Researcher: The target is a DUF5104 domain-containing protein from Clostridium: MEIKKIIASFIVFSLALFQGCSLNDEYITPDEIAKNQSETIINCVKNKDLDSLKEILCEKLKSKDDIDVEIQELFDFIDGNIISYDEPIGRVRGGKTTPEETILKKAGGHIESIVTDTGRHYLIQFSSCIINKGNEDYIGVYSITILDKDKYDSETGYSEDGAKAFGIELLEPIRE

The starting nanobody, numbered sequentially along its chain, is: EVQLVESGGGLVQAGGSLRLSCVASGIPIAFHSLAWYRQPPGNERDWVATIGVRKAYYADSVKGRFTVSRDNAKNTLYLQMNSLEPEDTATYYCWDQLNFIWGQGTLVTVSS

Computed backbone of the complex, before any changes:
Amino acid sequence: MEIKKIIASFIVFSLALFQGCSLNDEYITPDEIAKNQSETIINCVKNKDLDSLKEILCEKLKSKDDIDVEIQELFDFIDGNIISYDEPIGRVRGGKTTPEETILKKAGGHIESIVTDTGRHYLIQFSSCIINKGNEDYIGVYSITILDKDKYDSETGYSEDGAKAFGIELLEPIRE
Amino acid sequence: EVQLVESGGGLVQAGGSLRLSCVASGIPIAFHSLAWYRQPPGNERDWVATIGVRKAYYADSVKGRFTVSRDNAKNTLYLQMNSLEPEDTATYYCWDQLNFIWGQGTLVTVSS
Repeated sequence: MEIKKIIASFIVFSLALFQGCSLNDEYITPDEIAKNQSETIINCVKNKDLDSLKEILCEKLKSKDDIDVEIQELFDFIDGNIISYDEPIGRVRGGKTTPEETILKKAGGHIESIVTDTGRHYLIQFSSCIINKGNEDYIGVYSITILDKDKYDSETGYSEDGAKAFGIELLEPIRE
Repeated sequence: EVQLVESGGGLVQAGGSLRLSCVASGIPIAFHSLAWYRQPPGNERDWVATIGVRKAYYADSVKGRFTVSRDNAKNTLYLQMNSLEPEDTATYYCWDQLNFIWGQGTLVTVSS
């Protein structure tokens, strides 16, 4: 029941991505959903496709007053045009189950070795919920972050200087 | 494998200070949203503070007294706790929102 509800919520989006691949399969697994999210993220960032990126966000994040501005700032954080990157990674990372059902299934991934035509290097990371029984507003991508690999200094650590990273993220506590 | 290990808990007098550490292994933590939670005896786990990519956020009960930070070179999240009160007594846990991983916790006891 809960899996069909989650898949139905994502099937409209996923079918647009999978029409050439999985025509005869009965449904899309959570790992496949996460993989599709990783591919959508890098394609949207590369092509600066605000509307498509916004559609994969969870409702809690999508409904923020300034989300369109934040998405544009995410795109603007990358210097130059993306010319190469490693295969996007997306997979299930954890969850909560009872003997009777899956209550929570969380996912995430990353895109490494992103290179631009100006010679800059980036990493993208993301987190999402695939199943969240009773908390449907959290289903979808709730965190996307971009790291500037050329400005990262492992010895100085994190600071309030946002020049090293930018992210769209839901920072309020989420239910497990 | 990814692990979070808390340390630095102990017994401290009211008005004192304590610094908790959470060391991550298996991944760099530089761009993770990381959080501190605490579980007072006989109560549910409560949010304390979160450090995101750009800024930190605090529960109202700890604002001005607690500071969250991280050291990427040591792959470590910190919670600096000042002006401690008996109500701060709890097991403190770190949480990695990206990987959905909890640490095992470290006990802080504030005596009056």

Modeller: Every structure here is a prediction, and every binding outcome is drawn from those predictions rather than from measurement.

Researcher: What does F100R do in the binder's CDR3?

Modeller: It makes a poorer predicted binder. An aromatic ring gives way to a positive charge, but neither version is placed reliably on the target, so contacts cannot explain the drop.

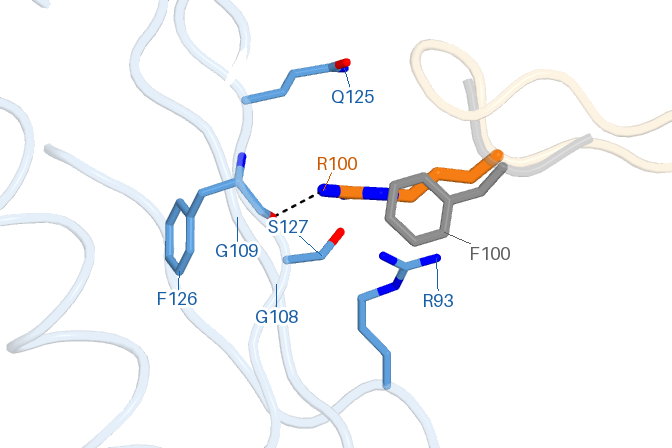
F100R near target Arg93 and Gln125, with the old binder laid onto the new pose; the old side chain is gray, the new one orange and target residues blue. Here and below, any dashes link polar atoms that lie close in one sampled model; the description keeps to bonds found in a majority of the models.

Researcher: And F31L, in CDR1?

Modeller: Computed binding stays about level. Leucine keeps the position hydrophobic without the ring, and the binder's placement remains uncertain. Phenylalanine stays.

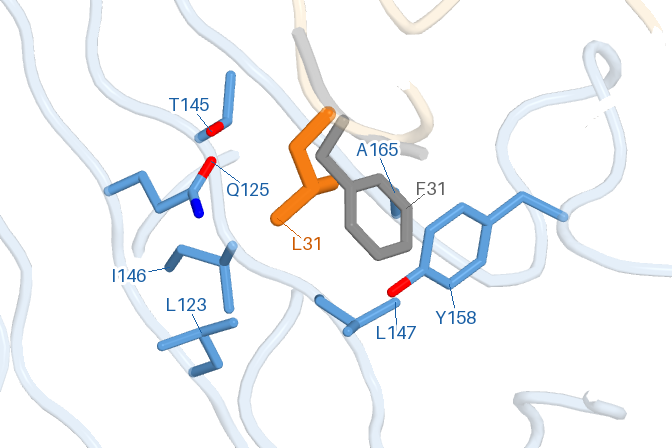
F31L beside target Leu123, Leu147 and Ala165.

Researcher: What about V53Q, in CDR2?

Modeller: The predicted effect is negative. Glutamine is longer and more polar than valine, but there is no dependable pose with either to show why that matters.

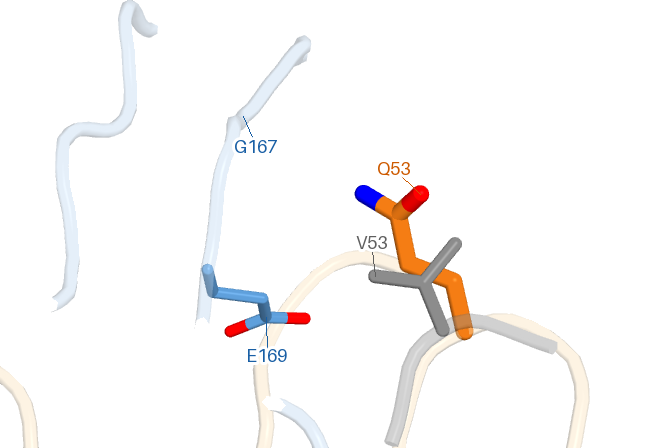
V53Q near target Gly167 and Glu169, with the old binder laid onto the new pose.

Researcher: How does N99S fare in CDR3?

Modeller: The modelled interaction is essentially unchanged. With the smaller polar side chain the binder still has no clear position on the target, and the mutation is dropped.

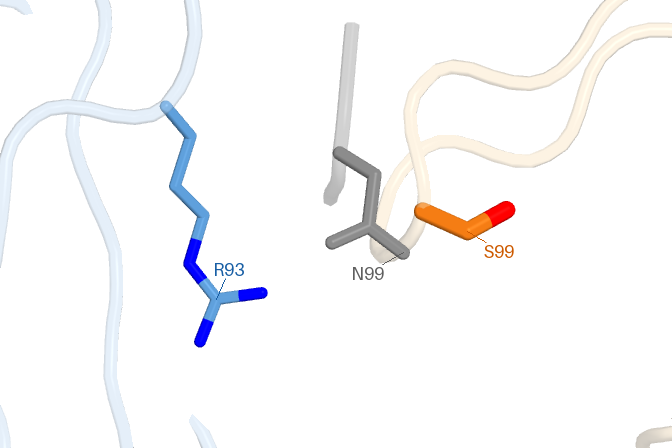
N99S shown with target Arg93.

Researcher: What happens with F31I?

Modeller: The predicted effect is neutral. The starting design has no trustworthy contacts, whereas the isoleucine rests against target Leu123 and Leu147. That hydrophobic pairing is chemically sensible, but it brings no clear gain and is not kept.

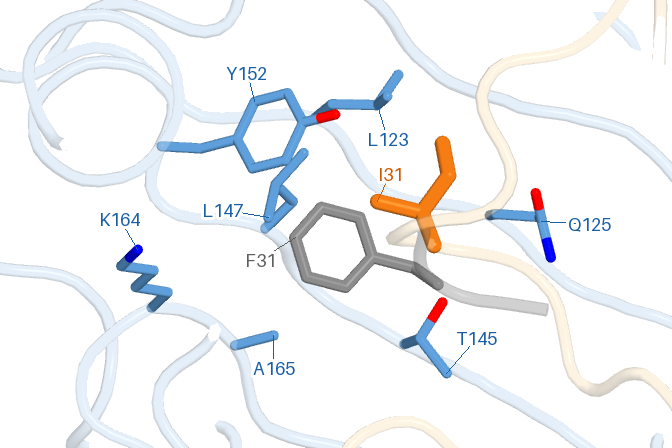
F31I among target Leu123, Leu147 and Tyr152.

Researcher: And N99D?

Modeller: Computed binding holds steady. Aspartate adds a negative charge to a side chain of much the same shape, and the pose remains unresolved.

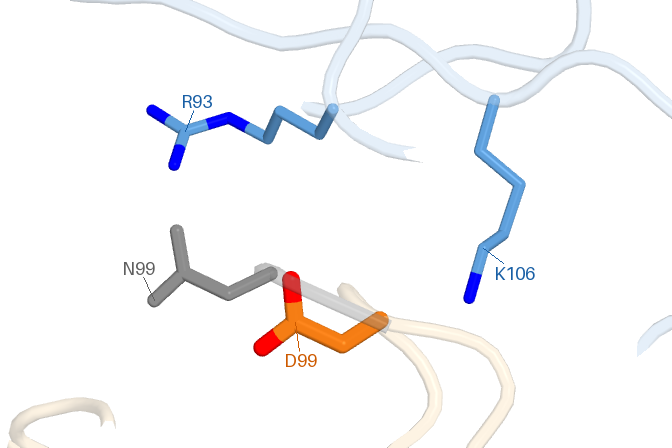
N99D near target Arg93 and Lys106.

Researcher: What does I51Y do in CDR2?

Modeller: It is neither a better nor a poorer predicted binder. The larger, aromatic side chain leaves the placement in doubt, and the starting sequence is still the best design so far.

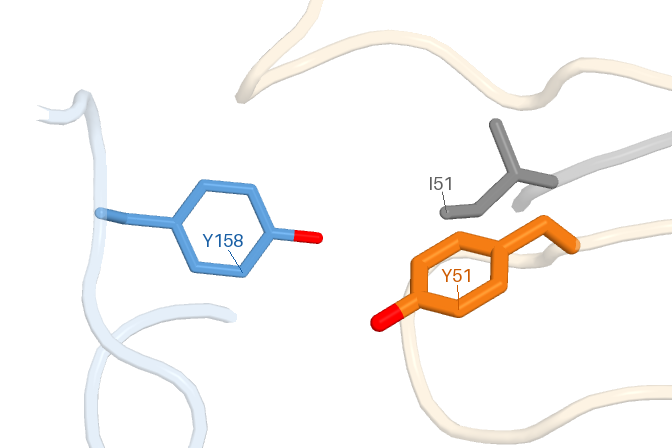
I51Y shown with target Tyr158.

Researcher: How about L98Y, in CDR3?

Modeller: It is predicted to boost binding. With leucine there is no reliable pose, but tyrosine hydrogen-bonds to target Arg93 and lies against both that residue and target Gln125. A flat ring with a hydroxyl probably suits this polar patch, since it offers packing and hydrogen bonding together. L98Y is carried forward in the best design so far.

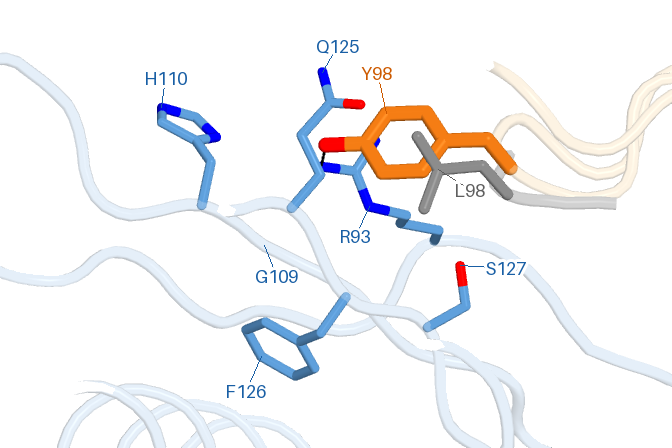
L98Y among target Arg93, His110 and Gln125.

Researcher: On that background, what does G52H do in CDR2?

Modeller: Computed binding goes down. The binder's Gly52 only grazes target Glu169, and with histidine the pose becomes uncertain. There may be little room for a side chain here.

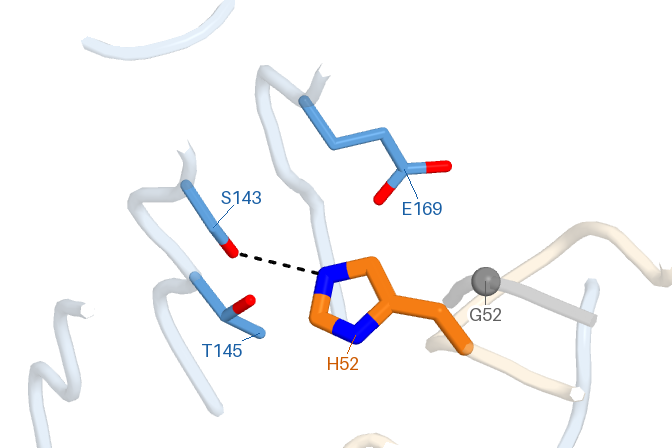
G52H near target Ser143, Thr145 and Glu169.

Researcher: And F31R?

Modeller: The modelled interaction gets much weaker. In the best design so far, Phe31 nestles against target Leu147, Tyr152, Lys164 and Ala165, while the mutant has no dependable placement. A positive charge likely fits badly in a largely hydrophobic site bordered by a lysine.

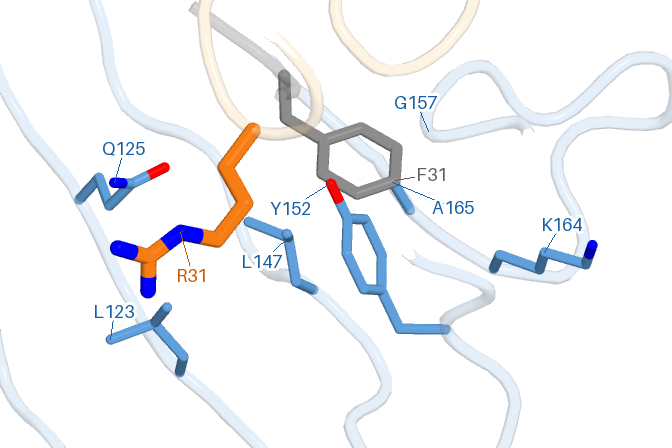
F31R among target Leu147, Tyr152, Lys164 and Ala165.

Researcher: What comes of V53M?

Modeller: It is predicted to diminish binding. The binder's Val53 sits against target Thr145, Ala165 and Phe166, and its backbone hydrogen-bonds to target Glu169. Methionine is also hydrophobic, yet the pose is no longer clear, suggesting that valine's compact shape matters.

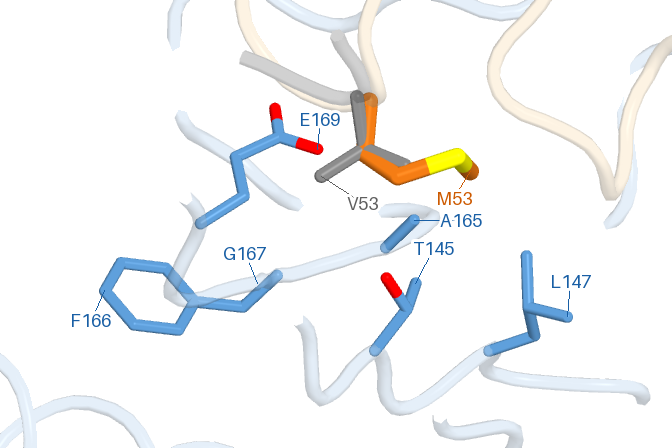
V53M among target Thr145, Ala165, Phe166 and Glu169.

Researcher: What about G52K?

Modeller: This mutant is a far poorer predicted binder. Glycine's light contact with target Glu169 gives way to an unresolved pose. Lysine could in principle pair with that glutamate, but space or backbone flexibility seems to count for more than a nearby opposite charge.

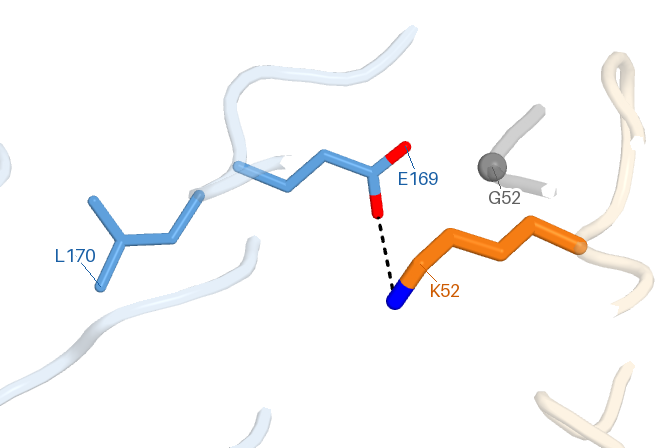
G52K beside target Glu169 and Leu170.

Researcher: How does F31H fare?

Modeller: The predicted effect is negative. Phenylalanine's contacts around target Leu147 and Tyr152 have no reliable counterpart with histidine. The mutant keeps a ring, but a smaller and more polar one, so the site probably needs hydrophobic character more than aromaticity alone.

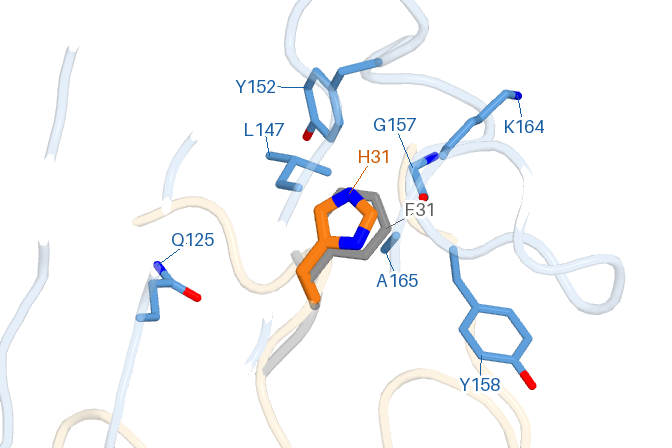
F31H among target Leu147, Tyr152 and Lys164.

Researcher: And R54Y, in CDR2?

Modeller: The modelled interaction gets weaker. The binder's Arg54 leans on target Phe166, and with tyrosine the binder cannot be placed with confidence. Two rings might be expected to pack well, so arginine's charge or reach may be what is missed.

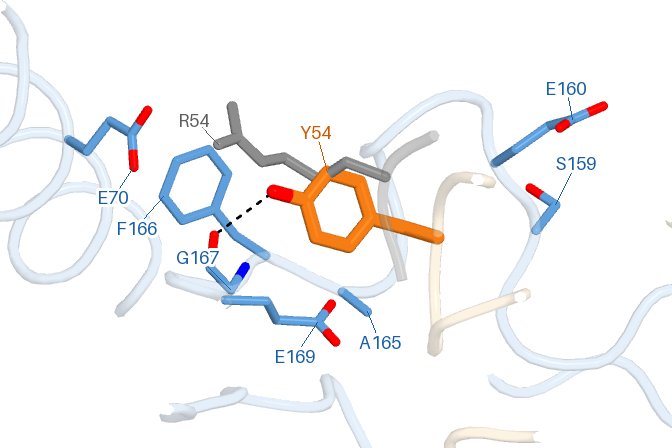
R54Y near target Glu70, Glu160 and Phe166.

Researcher: What does G52I do?

Modeller: Computed binding goes down. The glancing contact with target Glu169 is again replaced by an uncertain pose. Histidine, lysine and isoleucine differ widely in chemistry, so their shared setback points to crowding or to a backbone shape that favors glycine.

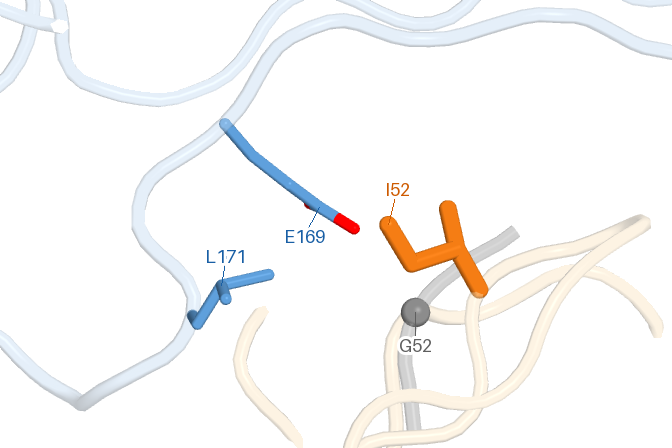
G52I beside target Glu169 and Leu171.

Researcher: And V53N?

Modeller: It gives a poorer predicted binder. No clear pose replaces valine's fit against target Thr145, Ala165 and Phe166. Asparagine is close in size but polar. Together with glutamine and methionine, it suggests that this position needs to be both small and nonpolar. The best design so far still carries only L98Y.

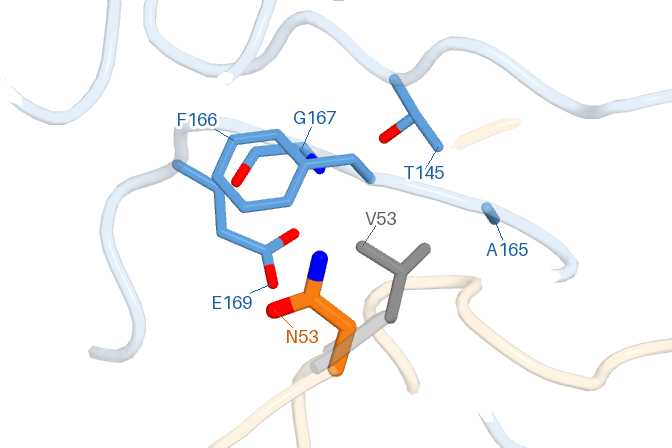
V53N among target Thr145, Ala165 and Phe166.

Researcher: What happens with Y57L, in CDR2?

Modeller: The modelled interaction gets much stronger. Tyrosine touches target Leu171, while leucine meets both Leu171 and Glu172. Elsewhere, the binder's Thr50 now presses against target Leu171 and hydrogen-bonds to its backbone, and a hydrogen bond joins the backbones of binder Ala73 and target Ser154. The smaller side chain may let the binder settle closer to this target loop. Y57L/L98Y becomes the best design so far.

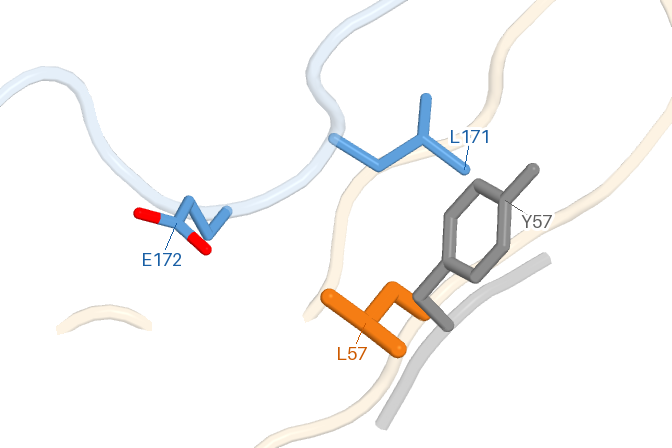
Y57L beside target Leu171 and Glu172.

Researcher: How about F100D, in CDR3?

Modeller: Computed binding goes up. Phenylalanine lies against target Arg93 and Lys106, whereas aspartate forms a salt bridge with that lysine. The backbone bond between binder Ala73 and target Ser154 disappears, but the charge pairing apparently outweighs the losses. A positive patch here would also fit the earlier drop with arginine, although that mutant has a different background and an uncertain pose. F100D is kept.

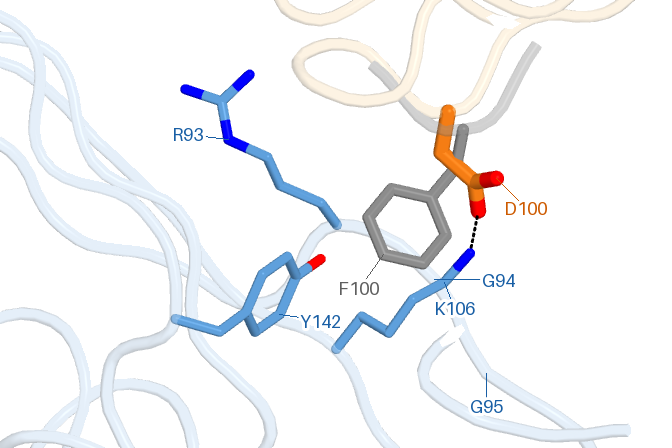
F100D near target Arg93, Lys106 and Tyr142.

Researcher: Which design is best overall?

Modeller: The one carrying Y57L/L98Y/F100D, a far better predicted binder than the start, with a confidently modelled interface: EVQLVESGGGLVQAGGSLRLSCVASGIPIAFHSLAWYRQPPGNERDWVATIGVRKALYADSVKGRFTVSRDNAKNTLYLQMNSLEPEDTATYYCWDQYNDIWGQGTLVTVSS

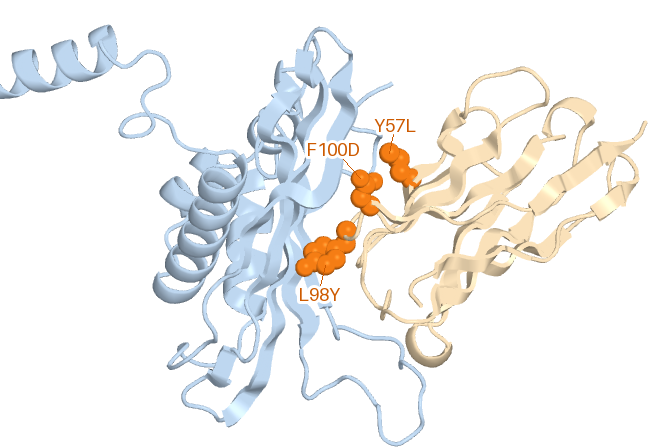
The whole final complex, with the target pale blue, the binder pale orange and the side chains of Y57L/L98Y/F100D as orange spheres.

Researcher: What does this target want from a binder?

Modeller: In CDR3, the predictions favor polar partners. The binder's Tyr98 lies against target Arg93 and Gln125, and hydrogen-bonds to target Arg93, His110 and the backbone of Gly109. An acidic side chain at binder position 100 pairs with target Lys106.

In the other loops they favor hydrophobic side chains of suitable size: binder Phe31 against target Leu147 and Tyr152, compact binder Val53 against target Ala165 and Phe166, and binder Leu57, supported by Thr50, against target Leu171. They also favor keeping the binder's Arg54, which forms a salt bridge with target Glu70 in the final model.

The changes they disfavor in the binder are polar or charged residues at 31, bulky replacements for Gly52, longer or polar side chains at 53, tyrosine at 54 and arginine at 100.